Designing an antibody Fv against a Clostridium XkdX family protein

Target, the XkdX family protein (residues written without a prefix): MTKILENLINNKYYSTKEEVEQKLNVFFAFNVLTQEEYTKLMQLVEEKYKESVVEDNKQEEATA

Starting Fv (heavy chain H: and light chain L:, each numbered sequentially): VH: QVQLVQSGAEVKKPGASVKVSCKAFGYLFDFDFIHWVRQAPGQGLEWVGWIIRYNALTRYAQKFQGRVTMTRDTSISTAYMELSRLRSDDTAVYYCARTTYGDEDYSVSWGQGTMVTVSS VL: DIQMTQSPSSVSASVGDRVTIACQASQYIDYGVNWYQQRPGKAPQLLIYKATNLDSGVPSRFSGSGSGTDFTLTINSLQPEDFATYYCQQRWYTPETFGGGTKLEIK

The two are predicted to dock like this:
Amino acid sequence: MTKILENLINNKYYSTKEEVEQKLNVFFAFNVLTQEEYTKLMQLVEEKYKESVVEDNKQEEATA
Amino acid sequence: QVQLVQSGAEVKKPGASVKVSCKAFGYLFDFDFIHWVRQAPGQGLEWVGWIIRYNALTRYAQKFQGRVTMTRDTSISTAYMELSRLRSDDTAVYYCARTTYGDEDYSVSWGQGTMVTVSS
Amino acid sequence: DIQMTQSPSSVSASVGDRVTIACQASQYIDYGVNWYQQRPGKAPQLLIYKATNLDSGVPSRFSGSGSGTDFTLTINSLQPEDFATYYCQQRWYTPETFGGGTKLEIK
């Protein structure tokens, strides 16, 4: 499960940060994720979706 | 090093509520967990619940469901535990504890404890 | 909920002795155990995390072992400051649970 979720986050499969966080919260609530797994994945979400903002800006500039 | 300072001792009557504060000094990470653990006189440690600093997600031990509320105010680095409908067997020292996430830089810091006495 | 059965409930020992404290989980929890020391009137302090990792600043006479359901805290060559109560805690699943404690007393 964790490796699958890591891949989905790294590839930005979910369109928004809030969408992926909600899914992680659900998995944590059902004990699909341990406390450690949840924390690591939430950190990864912060890292990757922060990069998404920068990438969107670069792509917008290139098309202009 | 994180230091946790709790609010002072409380004496309450049965049926009342108590709200204990836990103020952190030092750096906290977004995904730190703030736990509450109690210890009745002469007894062992009992986990009450936790709150995640980042999103305020909570989990409580089943025996406290419906009577406990954990909150935090990130602007003043303070977590709170409120316990309602107090009874005499809620008499205990209530500790807050902060845990970091993951294995790297793992740490546990404890508050000094808050004595809550419930007596008629 | 996961029960943590800690034994013995108390032990008497002398300075220099080796002491072993056991903790058993009611179901599989991998390495998800912390060990704490609590001196009278003080908050608990972390000794061991993830069953085997010594916390920073903890003397090397303390060690943890085990995985799955059976876990052990070992104190080699007891010192006067080691007479305290020890707790195991599982943090693998929520709700987290503590063992009942082991009071280590001077003989």
């Amino acid at each position: 499960m964790t490796k699958i979720l890591e891949n989905l986050i790294n590839n930005k499969y979910y369109s928004t940060k809030e969408e992926v966080e909600q899914k992680l919260n659900v998995f944590f609530a059902f004990n699909v994720l341990t406390q450690e797994e949840y924390t690591k994945l939430m950190q990864l979400v912060e890292e990757k979706y922060k990069e998404s903002v920068v990438e969107d800006n670069k792509q917008e500039e290139a098309t202009a | 090093q994180v230091q946790l300072v709790q609010s002072g001792a409380e004496v309450k009557k049965p049926g009342a509520s108590v709200k204990v504060s836990c103020k952190a000094f030092g750096y906290l990470f977004d995904f730190d967990f703030i736990h509450w653990v109690r210890q009745a006189p002469g007894q062992g440690l009992e986990w009450v619940g936790w709150i995640i600093r980042y999103n305020a997600l909570t989990r409580y031990a089943q025996k406290f469901q419906g009577r406990v509320t954990m909150t935090r105010d990130t602007s003043i680095s303070t977590a709170y535990m409120e316990l309602s409908r107090l009874r005499s067997d809620d008499t205990a020292v209530y500790y807050c504890a902060r845990t970091t996430y993951g294995d790297e830089d793992y740490s546990v810091s404890w508050g000094q404890g808050t004595m809550v006495t419930v007596s008629s | 909920d996961i029960q943590m059965t800690q034994s013995p409930s108390s032990v008497s020992a002398s300075v220099g002795d080796r002491v072993t404290i056991a903790c058993q989980a009611s179901q599989y929890i991998d390495y998800g155990v912390n060990w704490y020391q609590q001196r009278p009137g003080k908050a608990p302090q972390l000794l061991i995390y993830k069953a085997t990792n010594l916390d920073s600043g903890v003397p090397s006479r303390f060690s943890g072992s085990g995985s799955g359901t059976d876990f052990t805290l070992t104190i080699n060559s007891l010192q006067p400051e080691d007479f305290a109560t020890y707790y195991c805690q599982q943090r693998w699943y929520t709700p987290e649970t503590f063992g009942g404690g082991t009071k280590l007393e001077i003989k």

All structures here were predicted by computer, and each outcome was calculated from the modelled interface rather than measured.

1. H:R59W, in CDR-H2, scored about level with the starting design and was not kept. The starting Fv could not be placed reliably on the target, so the arginine had no trustworthy contacts to compare. The tryptophan rested against A29, but that brought no clear benefit.

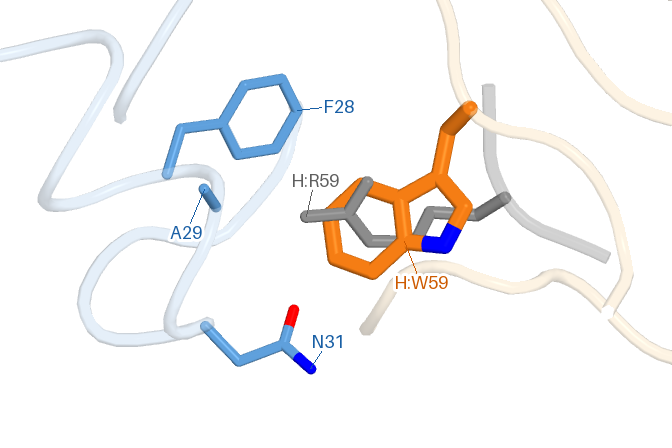
H:R59W is shown near F28, A29 and N31, with the old side chain in gray, the new one in orange and target residues in blue. Only one of the repeated predictions is pictured each time, with dashes for its possible hydrogen bonds; some don't hold up in repeat predictions, and the text doesn't count them.

2. H:D103S in CDR-H3 and L:Y93I in CDR-L3 together had an essentially neutral predicted effect, and the starting design stayed. Removing a negative charge and an aromatic ring left the binding position as uncertain as before, with no contacts to interpret.

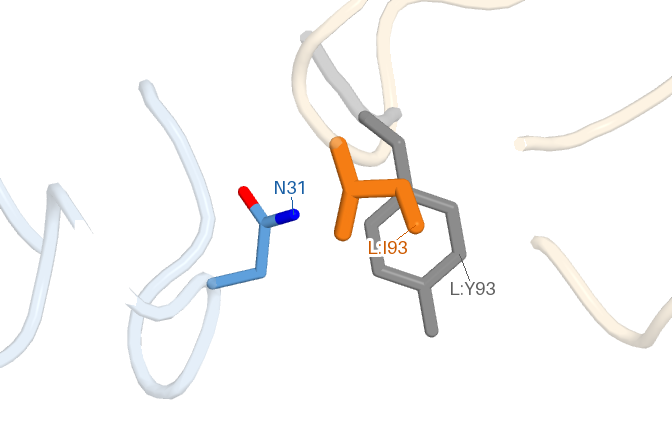
L:Y93I is shown beside target residue N31.

3. A variant combining H:F33S in CDR-H1 with H:D103H scored below the starting design. It traded a large ring for a small polar group and an acid for histidine. Neither design had a dependable placement, so contacts could not explain the decline.

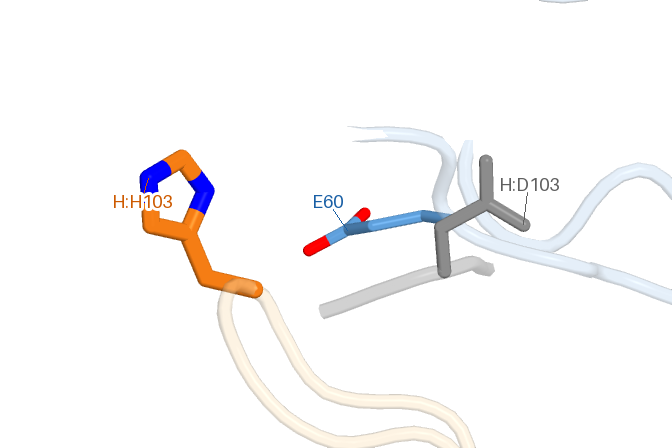
H:D103H is shown with target residue E60, the old binder overlaid on the new pose.

4. For H:F33L with H:I52V in CDR-H2, the predicted effect was negative. Both edits made a hydrophobic side chain smaller. Lost bulk may have mattered, but the complex remained too uncertain to show how.

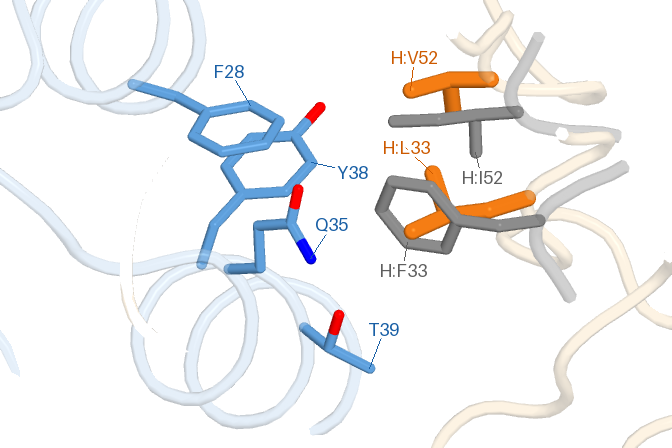
H:F33L and H:I52V are shown with target residues F28, Q35, Y38 and T39.

5. H:D30K, in CDR-H1, scored far above the starting design and became the best design so far. The Fv now took up a well-defined position, with the lysine lying against E46 on a target helix and forming a salt bridge to it. An aspartate there would be expected to repel E46, so the charge reversal probably turned repulsion into attraction. The gain came even though the lysine was also near the positively charged K17.

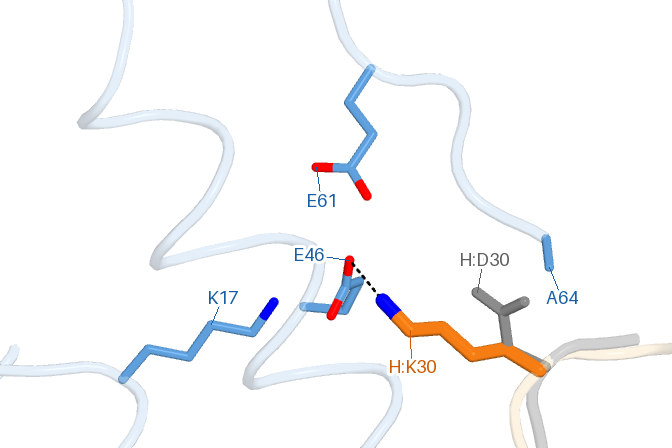
H:D30K is shown with target residues K17, E46, E61 and A64.

6. H:L57N, in CDR-H2, had a strongly negative predicted effect relative to the H:D30K design. The leucine had packed against F28, and with asparagine the Fv no longer docked convincingly. The two side chains are similar in size, which suggested that the F28 ring needed a nonpolar neighbour here.

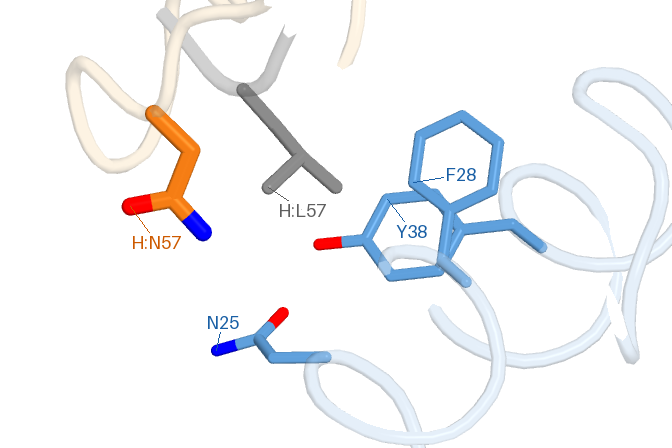
H:L57N is shown with target residues N25, F28 and Y38.

7. Pairing H:R59M with H:D103H gave a variant that scored below the best design so far. The arginine's hydrogen bond to N31 was lost, and methionine only grazed A29. Histidine removed a negative charge near E36 but found no stable partner. Elsewhere, H:L57 gained packing on N25 and L:T94 a backbone hydrogen bond to N31. Losing the arginine's polar contact may have outweighed these gains, although neither edit was isolated.

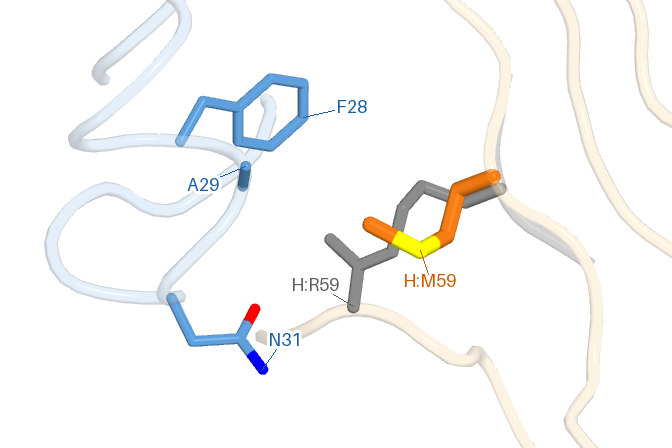
H:R59M is shown with target residues F28, A29 and N31.

8. L:G32Y in CDR-L1 and L:R91N in CDR-L3 had a positive predicted effect, and both were carried forward. Where glycine had made no lasting contact, tyrosine packed against T34 and hydrogen-bonded to E36. The arginine had only brushed Q35, and asparagine did not engage the target. H:F33 gained packing on Y38 and H:T99 a hydrogen bond to Q35, while L:T94 and L:E96 lost their bonds to Q35. The like-charge pairing of H:D103 with E36 disappeared, but another arose between L:K50 and K40. The tyrosine was a plausible contributor, though the gain belonged to the pair.

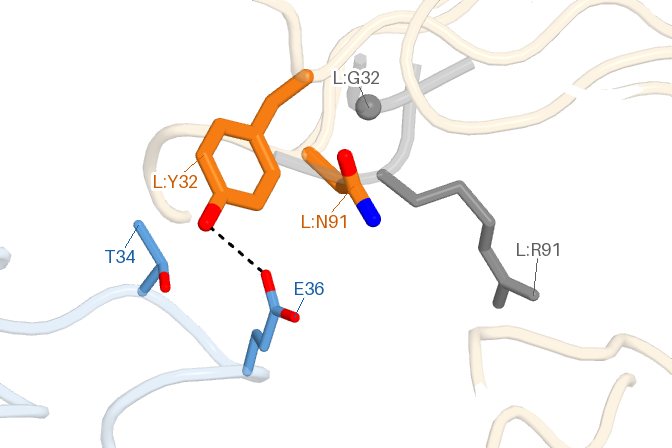
L:G32Y and L:R91N are shown with target residues T34 and E36.

9. With H:N55V in CDR-H2, the variant scored far below the best design so far. Asparagine had hydrogen-bonded to N25 and Y38, whereas valine made only glancing contact with those residues and M42. Its neighbour H:Y54 also lost its hydrogen bond to E21 and its packing on E21 and M42. New packing of H:F31 on E46 did not compensate. The amide probably both satisfied polar target groups and helped seat this part of the loop.

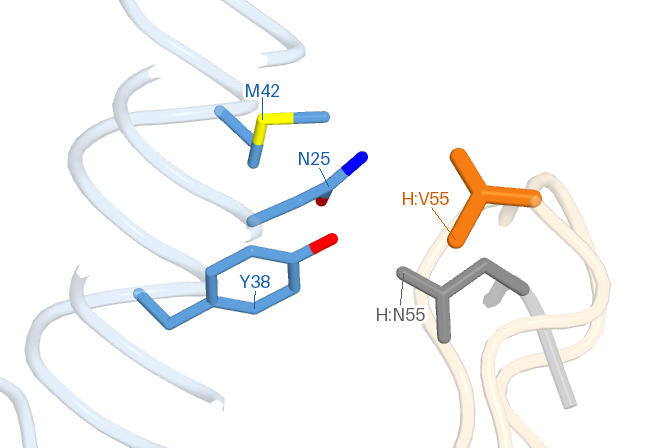
H:N55V is shown with target residues N25, Y38 and M42.

10. L:W92G and L:E96D, both in CDR-L3, scored above the best design so far and were kept. Tryptophan had packed on T34, while glycine formed a hydrogen bond between its own backbone and that of Q35. The shorter aspartate also hydrogen-bonded to Q35, which glutamate had scarcely contacted. H:F31 gained packing on E46, H:Y101 packing on K40, and L:Y32 a hydrogen bond to T34. In exchange, H:F33 lost its packing on Y38, and the bonds from H:N55 to N25 and H:T99 to Q35 disappeared. Together, the smaller residues may have let the loop fit more closely around Q35.

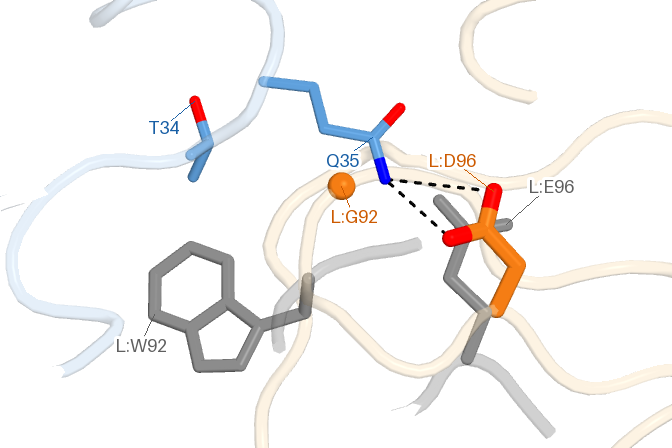
L:W92G and L:E96D are shown with target residues T34 and Q35.

11. The predicted effect of H:F31N in CDR-H1 with L:D96R was strongly negative. Phenylalanine had lain across M42, Q43 and E46, and aspartate had bonded to Q35. After the edits, no reliable complex emerged. Either removing the ring from the helix surface or putting a long, positive side chain near Q35 could have been responsible.

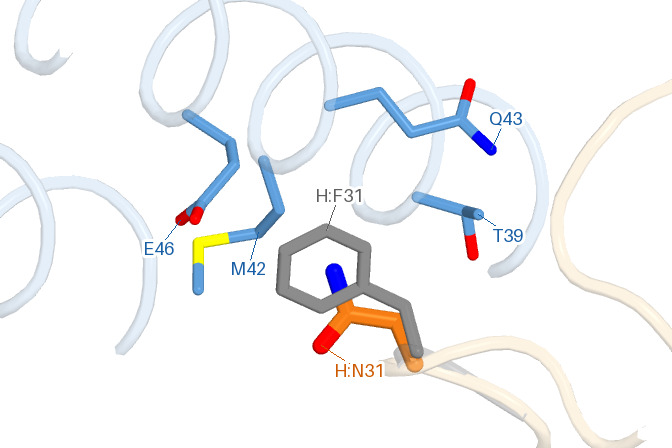
H:F31N is shown with target residues T39, M42, Q43 and E46, the variant overlaid on the earlier design's pose.

12. H:F33N alone scored far below the best design so far. The ring had packed against F28 and Q35, but asparagine merely skimmed T39. H:W50 picked up packing on Q35, and L:K50 came near the like-charged K40. A small amide apparently could not replace the broad nonpolar surface of phenylalanine, a reading consistent with the earlier variants carrying serine or leucine here.

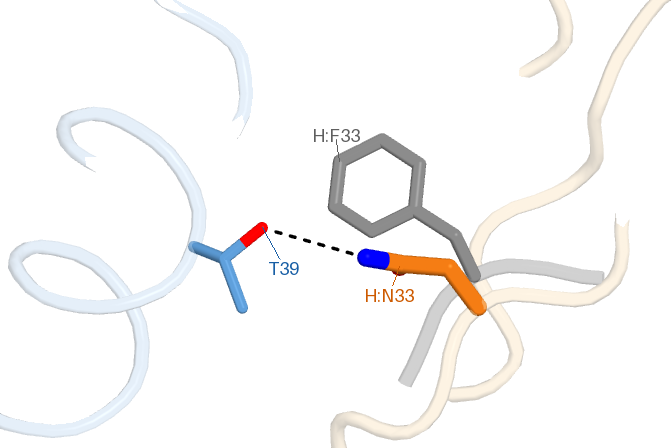
H:F33N is shown with target residue T39, the old binder overlaid on the new pose.

13. H:F33H with H:H35S, also in CDR-H1, had a negative predicted effect. The new histidine hydrogen-bonded to T39 in place of packing on F28 and Q35, and serine gave up a faint contact with Q35. Nearby, H:W50 gained packing on Q35, H:L57 packing on F28, and H:Y54 a hydrogen bond to K17. Packing was lost between H:K30 and E46, H:Y54 and E21, and H:Y101 and K40. A polar ring seemed an incomplete substitute for phenylalanine, though H:H35S may have shared the cost.

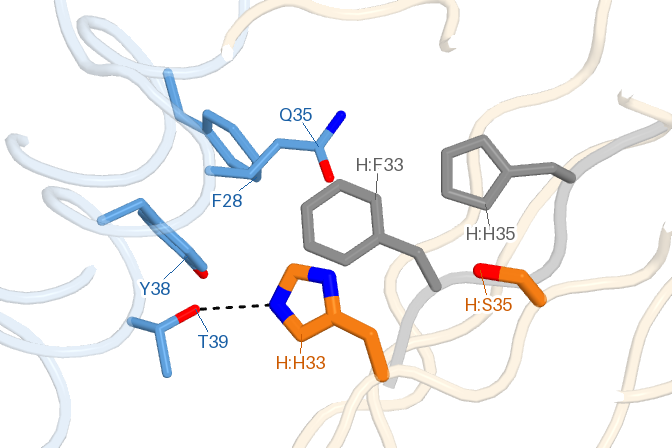
H:F33H and H:H35S are shown with target residues F28, Q35, Y38 and T39.

14. The variant carrying L:T94Y and L:D96E in CDR-L3 scored below the best design so far. Tyrosine preserved the backbone hydrogen bond to N31 but lost threonine's bond to Q35. Glutamate still bonded to Q35, as aspartate had. The missing threonine bond was the most visible explanation, but a penalty from the longer acid could not be excluded.

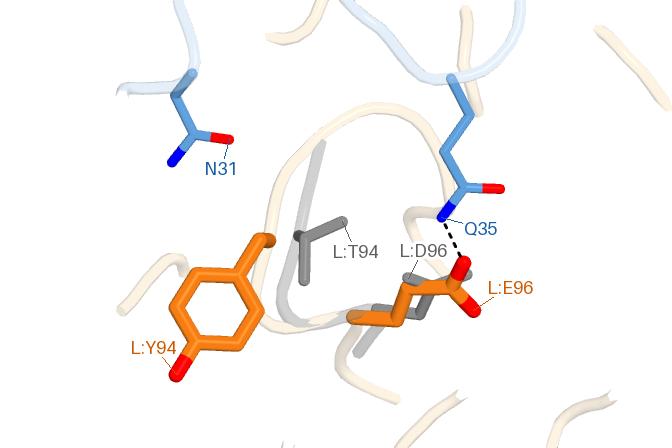
L:T94Y and L:D96E are shown with target residues N31 and Q35.

15. L:Y31R in CDR-L1 and L:Y93H made little predicted difference and were not adopted. L:Y31 had only marginal contact with E36, and arginine made none that persisted. Histidine retained the packing of L:Y93 on N31 and T34 and added a hydrogen bond to the N31 backbone. H:L57 also gained packing on N25, and L:K50 on E36. Changing a peripheral residue while keeping a ring against the target loop appeared to be tolerated.

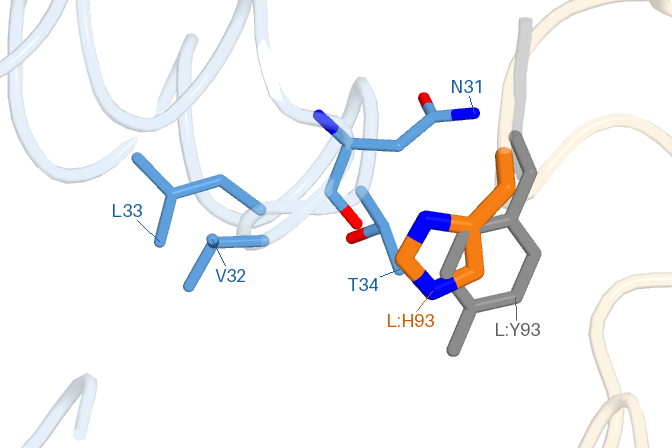
L:Y93H is shown with target residues N31, V32, L33 and T34.

16. H:Y101W, in CDR-H3, scored on a par with the best design so far, so tyrosine stayed. Tyrosine had covered E36, T39 and K40, and tryptophan covered Q35, E36 and T39. H:D103 gained a backbone hydrogen bond to K40, while H:F31 lost packing on E46. Either aromatic side chain seemed to suit this helix face.

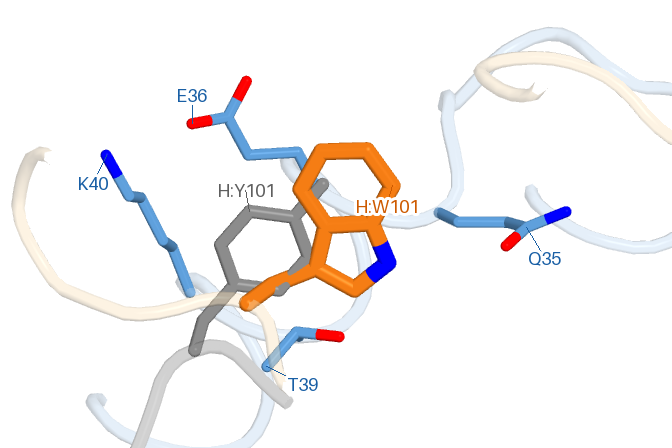
H:Y101W is shown with target residues Q35, E36, T39 and K40.

17. H:N55L combined with L:Y93N had a strongly negative predicted effect. Leucine lost the hydrogen bond to Y38 and sat only loosely against Y38 and M42. As with valine, H:Y54 lost its hold on E21 and M42. In the light chain, asparagine kept packing on N31 but not T34, and L:K50 approached the like-charged K40. The repeated disruption suggested that hydrophobic replacements suited H:N55 poorly, although L:Y93N may have added to the loss.

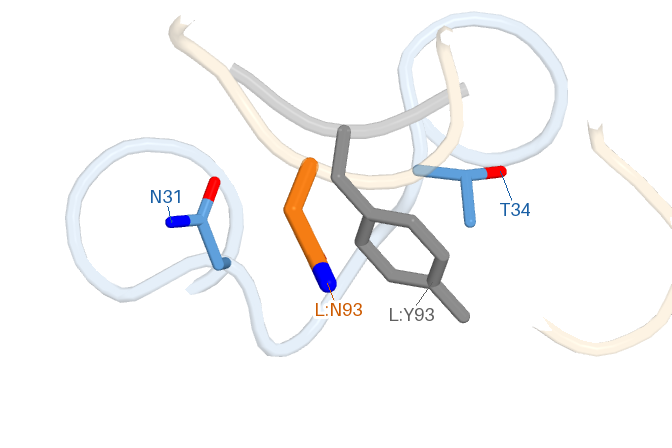
L:Y93N is shown with target residues N31 and T34.

The best design overall was variant 10, carrying H:D30K, L:G32Y, L:R91N, L:W92G and L:E96D. It scored far above the starting design, and its interface was predicted with confidence.

Final sequence: VH: QVQLVQSGAEVKKPGASVKVSCKAFGYLFKFDFIHWVRQAPGQGLEWVGWIIRYNALTRYAQKFQGRVTMTRDTSISTAYMELSRLRSDDTAVYYCARTTYGDEDYSVSWGQGTMVTVSS VL: DIQMTQSPSSVSASVGDRVTIACQASQYIDYYVNWYQQRPGKAPQLLIYKATNLDSGVPSRFSGSGSGTDFTLTINSLQPEDFATYYCQQNGYTPDTFGGGTKLEIK

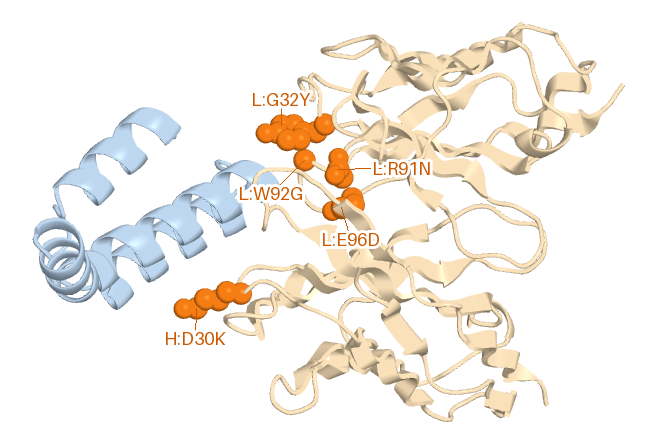
The whole final complex is shown with the target in pale blue, the binder in pale orange and the side chains that differ from the start as orange spheres.

On the heavy chain, the predictions favored a positive side chain facing E46, supplied by H:K30, alongside a broad nonpolar surface. That surface included H:F31 on M42, Q43 and E46, H:F33 on F28 and Q35, H:W50 on F28, and H:I52 on Y38, with tyrosine or tryptophan at H:101 against E36 and T39. Polar contacts accompanied this packing: H:N55 bonded to Y38, H:Y54 to E21, and H:R59 to the backbone of F28 and A29.

On the light chain, the predictions favored L:Y32 against T34 and E36, introduced with L:N91, while L:K50 formed a salt bridge to E36. Around Q35 they favored the compact hydrogen-bonding set of L:G92, L:T94 and L:D96, with tyrosine or histidine at L:93 against N31 and T34.

The clearest things to avoid, judging from single edits, were an acidic residue at H:30, a small polar residue at H:33 or H:57, and a hydrophobic replacement for H:N55. Paired edits argued more tentatively against removing the H:F31 ring or enlarging the side chains at L:94 and L:96.